# Mutating a nanobody against Phi92_gp026

Target, Phi92_gp026 (possibly a single domain of it): MTVADKMRELAENAELNKAKESLQNIYAYIERAAKDGDREAAIYTLYPTFVKVSLDAEGFSTFIDTETSHYDENFTRIVIRW

Starting nanobody: EVQLVESGGGLVQPGGSLTLSCAASGFTFSDNPMAWYRQAPGKKRELVAGITVEGKTLYMDSVKGRFTISRDNAKNSVYLQMNSLRAEDTAVYYCATPTKRNRDTFAGPEDMDLWGQGTLVTVSS

Predicted structure:
Amino acid sequence: MTVADKMRELAENAELNKAKESLQNIYAYIERAAKDGDREAAIYTLYPTFVKVSLDAEGFSTFIDTETSHYDENFTRIVIRW
Amino acid sequence: EVQLVESGGGLVQPGGSLTLSCAASGFTFSDNPMAWYRQAPGKKRELVAGITVEGKTLYMDSVKGRFTISRDNAKNSVYLQMNSLRAEDTAVYYCATPTKRNRDTFAGPEDMDLWGQGTLVTVSS
């Protein structure tokens, strides 16, 4: 493994950790919505693929709504149902 | 004390411009994403724009191309530049933050822990 390979791996792990932290915040939001009696929530995330795959694996129904303008910084709206 | 204070609202004609400001105190501003919400008479409070710690921005479709959110960490302030104002932009505007977290996610108003008192923007002939 080269030094460059090691640096690439560190950068990839840092991005994955940000996505995991974001997912934990999304779970907290879902839990609050569920406690209020809601069966649905909408969120805007920078990590749409990771979030959708993770939530689908936990039994949520997720729908990506990508109708964003050119002014967005890659946020994606996801509707989450349970 | 922990607070957000909005300013810059007022009466403006359609097509006009306003800049809203939100000054933060009592928490580490640079560690927190910030957002603007608005509430028109008889309507639910809605997200308008958001900005992450790293400066990435989000805009709702209704304001894209007309509004610009920005932040100045040295002044503990977030701003909303509003151009090409329309009657439907009339609302009380609030700044908000989910405090104590570095968050790259925006959601409904229930996700926010700290709110300003709001500043009224009226767009009228």

The site combined a helical face of the target, including Ser22, Asn25, Tyr29 and Arg32, with a strand carrying Ile43 and Tyr44 and loops carrying Leu46, Tyr47 and Phe75. The binder's CDR3 lay across helix and strand, while CDR2 and nearby framework residues mainly met Tyr44 and the loops. Numbering is sequential along each chain and follows no antibody scheme.

All structures and binding changes were computed predictions, not measurements.

## 1. p.Gly108Pro

Binder Gly108, in CDR3, hydrogen-bonded through its backbone to target Tyr29. The p.Gly108Pro candidate was predicted to engage the target far less strongly than the starting design, which remained the running best. It could not be placed reliably on the target. Proline lacks an amide hydrogen and restricts the backbone, so it may have distorted the loop.

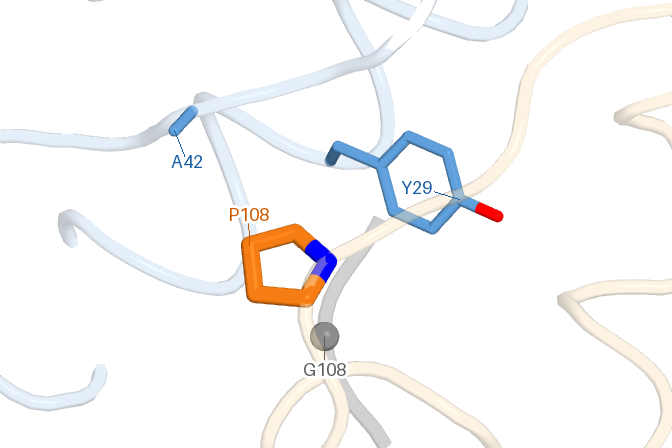
Binder p.Gly108Pro beside target Tyr29 and Ala42, with the old side chain gray, the new one orange and target residues blue. Each close-up shows one of several predicted models, with close polar atoms joined by dashes; a bond that most other predictions lack is treated as absent in the text.

## 2. p.Glu110Arg

Binder Glu110, in CDR3, only grazed target Tyr29 and Arg32. The p.Glu110Arg candidate was modelled as associating more readily and became the running best.

The arginine lay against target Tyr29, Arg32 and Ala33, made a backbone hydrogen bond to Arg32, and formed salt bridges with Asp36 and Asp38. Matching this acidic pair probably outweighed two costs at target Arg32: binder Asp111 lost its salt bridge there, and binder Lys100 brought a like charge close.

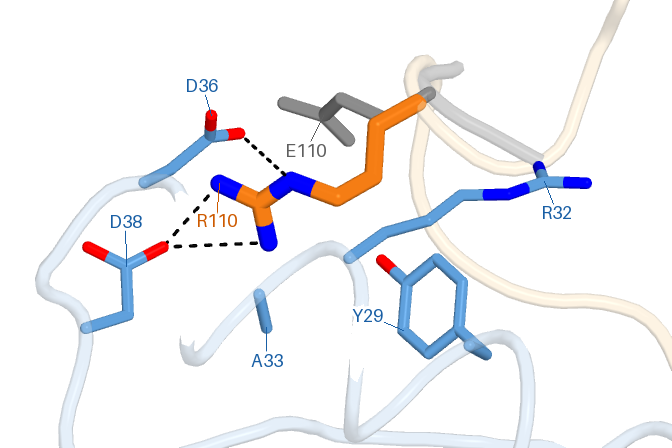
Binder p.Glu110Arg with target Tyr29, Arg32, Ala33, Asp36 and Asp38.

## 3. p.Asp111His

Binder Asp111 now simply rested against target Tyr29. Introducing p.Asp111His improved predicted binding, and the mutation was carried forward. Histidine kept that contact, while binder Arg101 gained a backbone hydrogen bond to target Asn25 and other CDR3 contacts with target Asn25 and Ser22 disappeared. Removing a negative charge that had lost its partner may have helped.

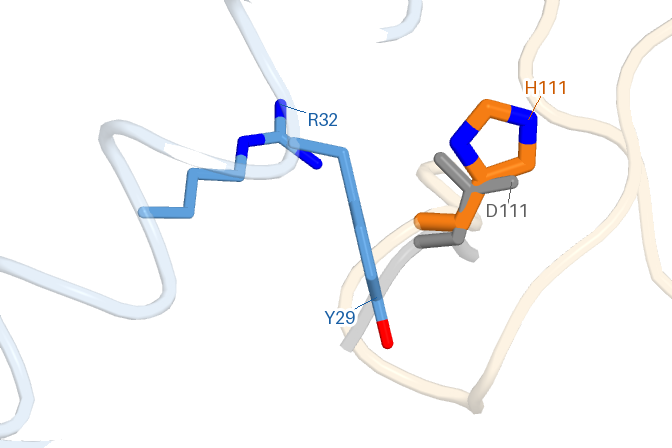
Binder p.Asp111His near target Tyr29 and Arg32.

## 4. p.Phe106Ser and p.Met112His

In CDR3, binder Phe106 paired backbone to backbone with target Tyr44 and leaned on target Phe75, while binder Met112 hardly reached target Arg32. With p.Phe106Ser and p.Met112His applied, computed binding was greatly reduced, and both were dropped. No dependable binding arrangement emerged. Losing the aromatic ring was a plausible cause, but neither mutation was tested alone.

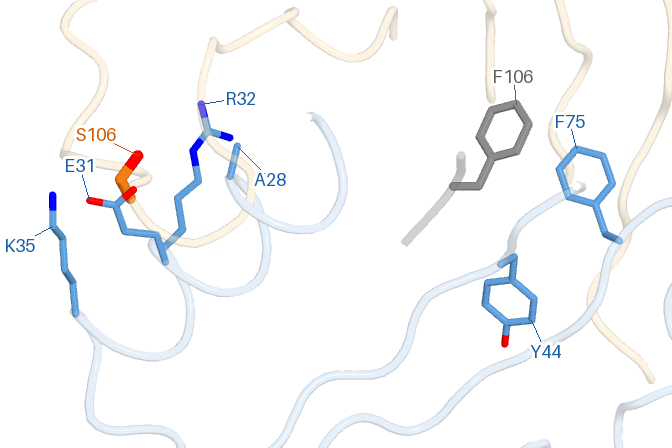
Binder p.Phe106Ser, overlaid on the earlier design's pose, with target residues including Arg32, Tyr44 and Phe75.

## 5. p.Arg110Val

Binder Arg110 lay along the target helix and paired with target Asp36 and Asp38. In the prediction, p.Arg110Val came out behind the running best. Valine still touched target Tyr29 and Arg32 and kept the backbone hydrogen bond, but lost the Ala33 contact and the salt bridges, suggesting that reach and charge mattered.

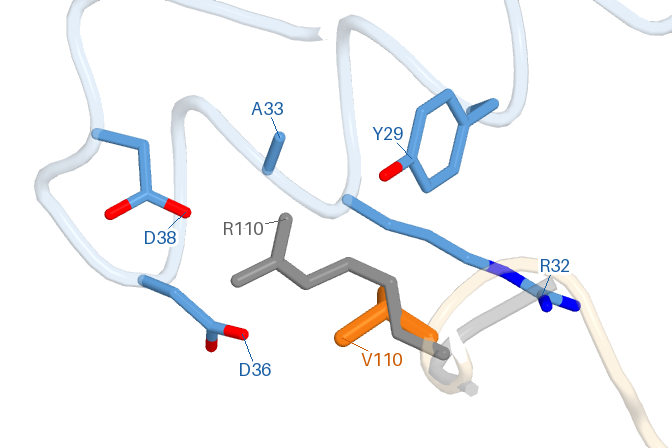
Binder p.Arg110Val with target Tyr29, Arg32, Asp36 and Asp38.

## 6. p.Arg103His

Binder Arg103, in CDR3, formed a salt bridge with target Glu21. The p.Arg103His candidate was predicted to engage the target about as strongly as the running best and was not retained. Histidine instead touched and hydrogen-bonded to target Asn25, which lost its bond to binder Arg101. The exchanged contacts apparently balanced out.

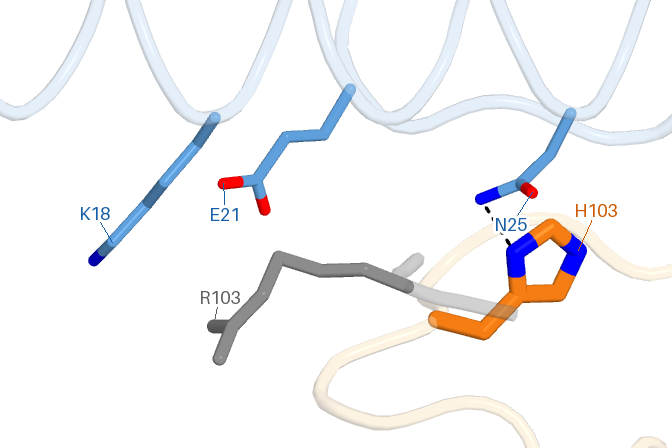
Binder p.Arg103His near target Lys18, Glu21 and Asn25.

## 7. p.Ala107Val

Binder Ala107, in CDR3, nestled against target Tyr29 and Ile43. The p.Ala107Val candidate was modelled as associating less readily than the running best. Valine kept both neighbours, but despite some new contacts elsewhere, binder Gly108 and Arg110 lost their backbone hydrogen bonds to the target helix. The branched side chain probably nudged the loop out of a tight fit.

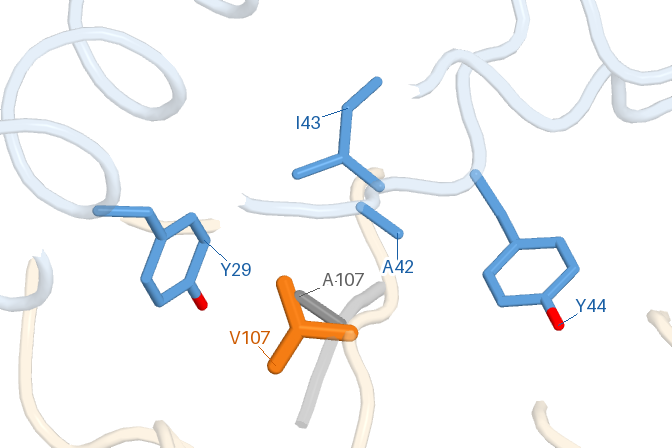
Binder p.Ala107Val among target Tyr29, Ala42, Ile43 and Tyr44.

## 8. p.His111Gln

Binder His111 rested on target Tyr29. Introducing p.His111Gln left predicted binding about the same, so histidine stayed. Glutamine preserved the packing and added a backbone hydrogen bond to target Arg32. The position seemed to accept a neutral polar side chain with or without a ring.

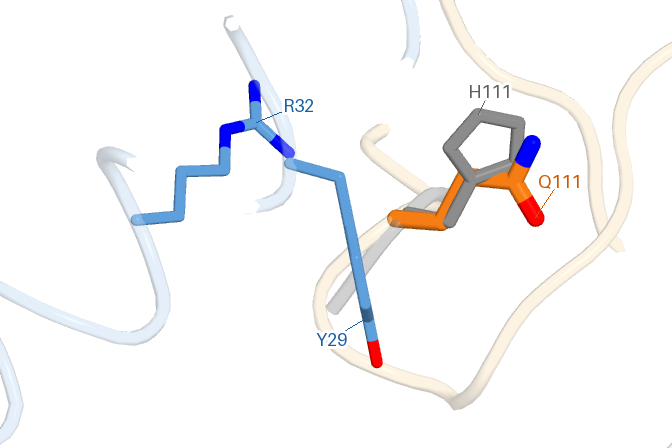
Binder p.His111Gln beside target Tyr29 and Arg32.

## 9. p.Asp104Ile

Binder Asp104, in CDR3, touched target Leu46 and Tyr47 and hydrogen-bonded to the latter. With p.Asp104Ile applied, computed binding fell far below the running best. Isoleucine contacted target Lys18, Ser22, Leu46 and Tyr47, but the hydrogen bond was gone. Broader nonpolar contact was presumably a poor substitute for a carboxylate among these hydroxyl groups.

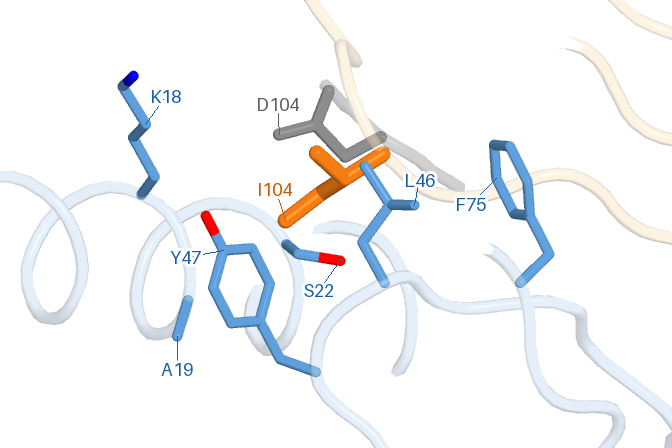
Binder p.Asp104Ile with target Lys18, Ser22, Leu46 and Tyr47.

## 10. p.Gly108Leu

Binder Gly108 still made its backbone hydrogen bond to target Tyr29. The p.Gly108Leu candidate came out far behind the running best in predicted binding. Leucine instead touched target Ala42 and paired with its backbone, while binder Asp104 lost hold of target Tyr47. Making room for a side chain probably shifted the loop.

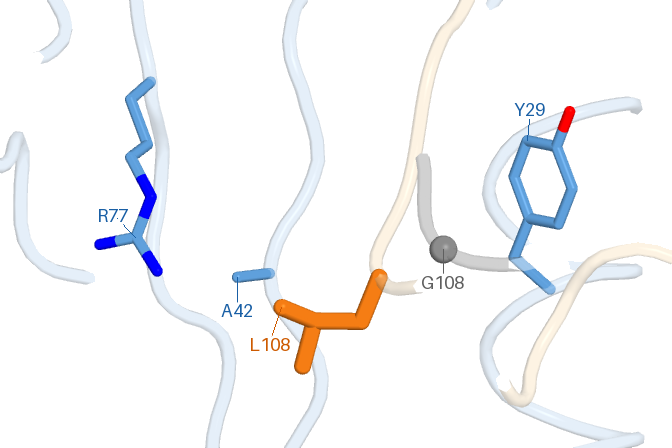
Binder p.Gly108Leu near target Tyr29, Ala42 and Arg77.

## 11. p.Thr105Tyr

Binder Thr105, in CDR3, hydrogen-bonded to target Ser22. The p.Thr105Tyr candidate was predicted to engage the target much less strongly than the running best. Tyrosine reached target Asn25, Ile26, Ile43 and Thr45, bonding to the Asn25 backbone instead of Ser22. Its ring may have been too bulky for the space between helix and strand.

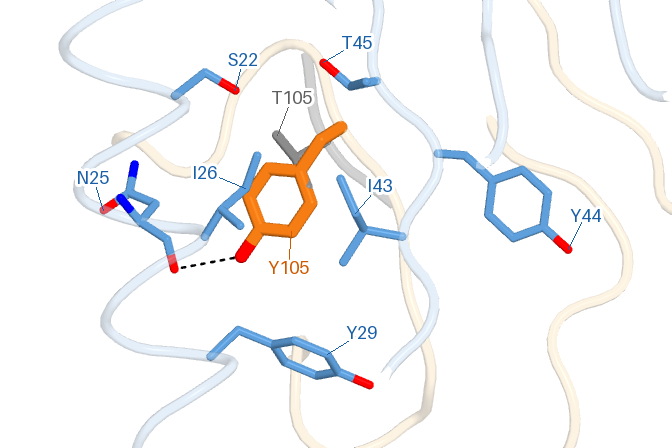
Binder p.Thr105Tyr among target Ser22, Asn25, Ile26, Ile43 and Thr45.

## 12. p.Thr57Ala and p.Arg110Tyr

Binder Thr57, in CDR2, brushed target Asp72 and Phe75, while binder Arg110 bridged to target Asp36 and Asp38. Introducing p.Thr57Ala and p.Arg110Tyr weakened modelled binding, and neither was kept. Alanine remained peripheral. Tyrosine lay against the helix and hydrogen-bonded to target Asp36, without salt bridges. Their loss was the likelier cause, as with valine, although the two mutations were not separated.

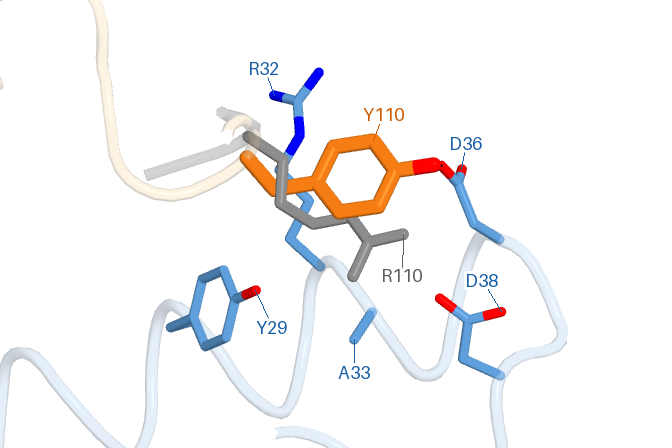
Binder p.Arg110Tyr with target Tyr29, Arg32, Asp36 and Asp38.

## 13. p.Arg101Leu

Binder Arg101, in CDR3, hydrogen-bonded through its backbone to target Asn25. With p.Arg101Leu applied, expected binding was reduced, so arginine stayed. Leucine kept that bond, and binder Asn102 added one to the same residue, so the contacts did not explain the decline. Positive charge near target Glu21 may have been useful.

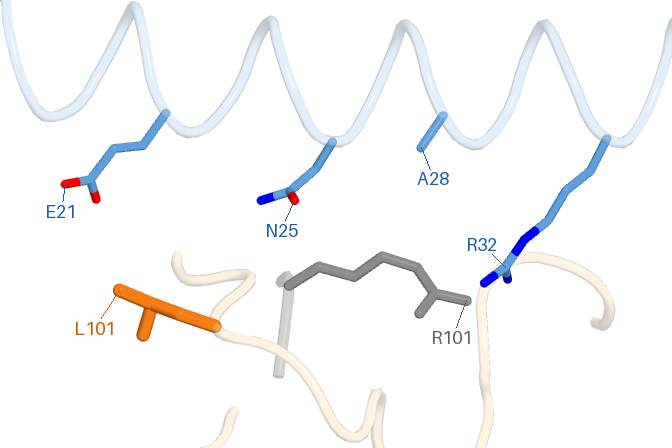
Binder p.Arg101Leu near target Glu21, Asn25, Ala28 and Arg32.

## 14. p.Glu54Asp and p.Asp113Tyr

In the running best, binder Glu54 in CDR2 had no consistent target contact, while binder Asp113 in CDR3 formed a salt bridge with target Arg32. Together, p.Glu54Asp and p.Asp113Tyr came out far behind in the prediction and were discarded.

Binder Asp54 found no stable partner, and the tyrosine replaced the salt bridge with a hydrogen bond. Binder Asp104 also parted from target Tyr47. Either loss could have contributed, and neither mutation could be blamed alone.

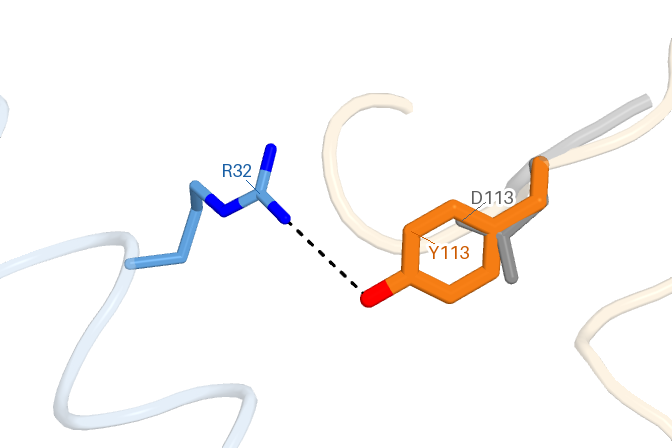
Binder p.Asp113Tyr beside target Arg32.

## 15. p.Pro33Ala and p.Pro98Gln

Binder Pro33 in CDR1 and Pro98 in CDR3 both lacked lasting target contacts. The candidate combining p.Pro33Ala and p.Pro98Gln was predicted to engage the target more strongly and became the running best.

Binder Ala33 still made no regular contact, but binder Gln98 and His111 hydrogen-bonded to target Asn25, and binder Asp104 to target Ser22. Binder Arg101 and Gly108 lost their backbone bonds to the helix. New polar contacts or freedom from proline's constraints may have helped, but each mutation's share was unresolved.

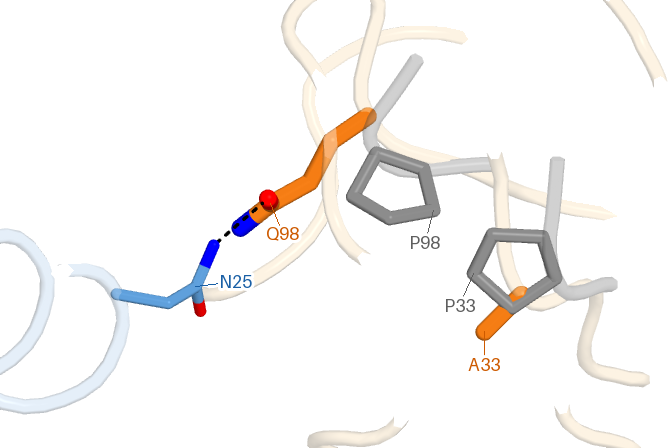
Binder p.Pro98Gln and p.Pro33Ala with target Asn25.

## 16. p.Asp104Glu

Binder Asp104 now hydrogen-bonded to target Ser22 and Tyr47 and touched Leu46. The p.Asp104Glu candidate was modelled as associating far less readily than the running best. Glutamate kept the charge and the bond to target Tyr47 but lost the one to Ser22. Alongside the isoleucine result, this suggested that length mattered as well as polarity.

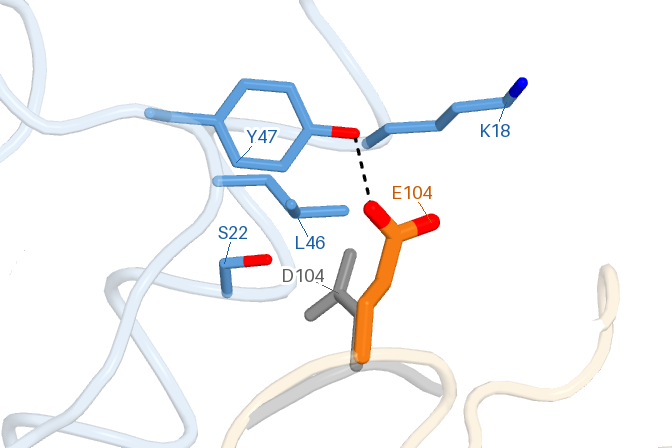
Binder p.Asp104Glu with target Lys18, Ser22, Leu46 and Tyr47.

## Final design

Candidate 15 was the overall best, with far better predicted binding than the start. It carried p.Pro33Ala, p.Pro98Gln, p.Glu110Arg and p.Asp111His.

Final nanobody: EVQLVESGGGLVQPGGSLTLSCAASGFTFSDNAMAWYRQAPGKKRELVAGITVEGKTLYMDSVKGRFTISRDNAKNSVYLQMNSLRAEDTAVYYCATQTKRNRDTFAGPRHMDLWGQGTLVTVSS

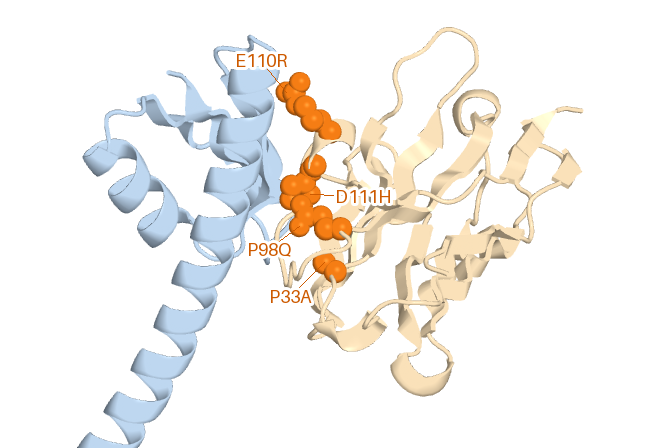
The final complex, with the target pale blue, the binder pale orange and the mutated side chains as orange spheres.

## What this target wants from a binder

The predictions favored a closely fitted CDR3 core. Binder Asp104 supplied a short carboxylate for target Ser22 and Tyr47, binder Thr105 a small hydroxyl side chain, and binder Ala107 and Gly108 minimal bulk. Binder Phe106 probably anchored this stretch on target Tyr44 and Phe75, a patch also covered by binder Leu47, Thr52, Leu58 and Met60, which were never varied.

Around that core, they favored a long, positive side chain at binder position 110 for target Asp36 and Asp38, arginine at binder position 101, and histidine or glutamine at 111. Binder Ala33 and Gln98 were favored as a pair, and position 103 accepted arginine or histidine.

The predictions argued against enlarging binder positions 104, 105, 107 or 108, putting proline at 108, or removing the positive charge at 101 or 110. Less certainly, they argued against breaking the salt bridge from binder Asp113 to target Arg32.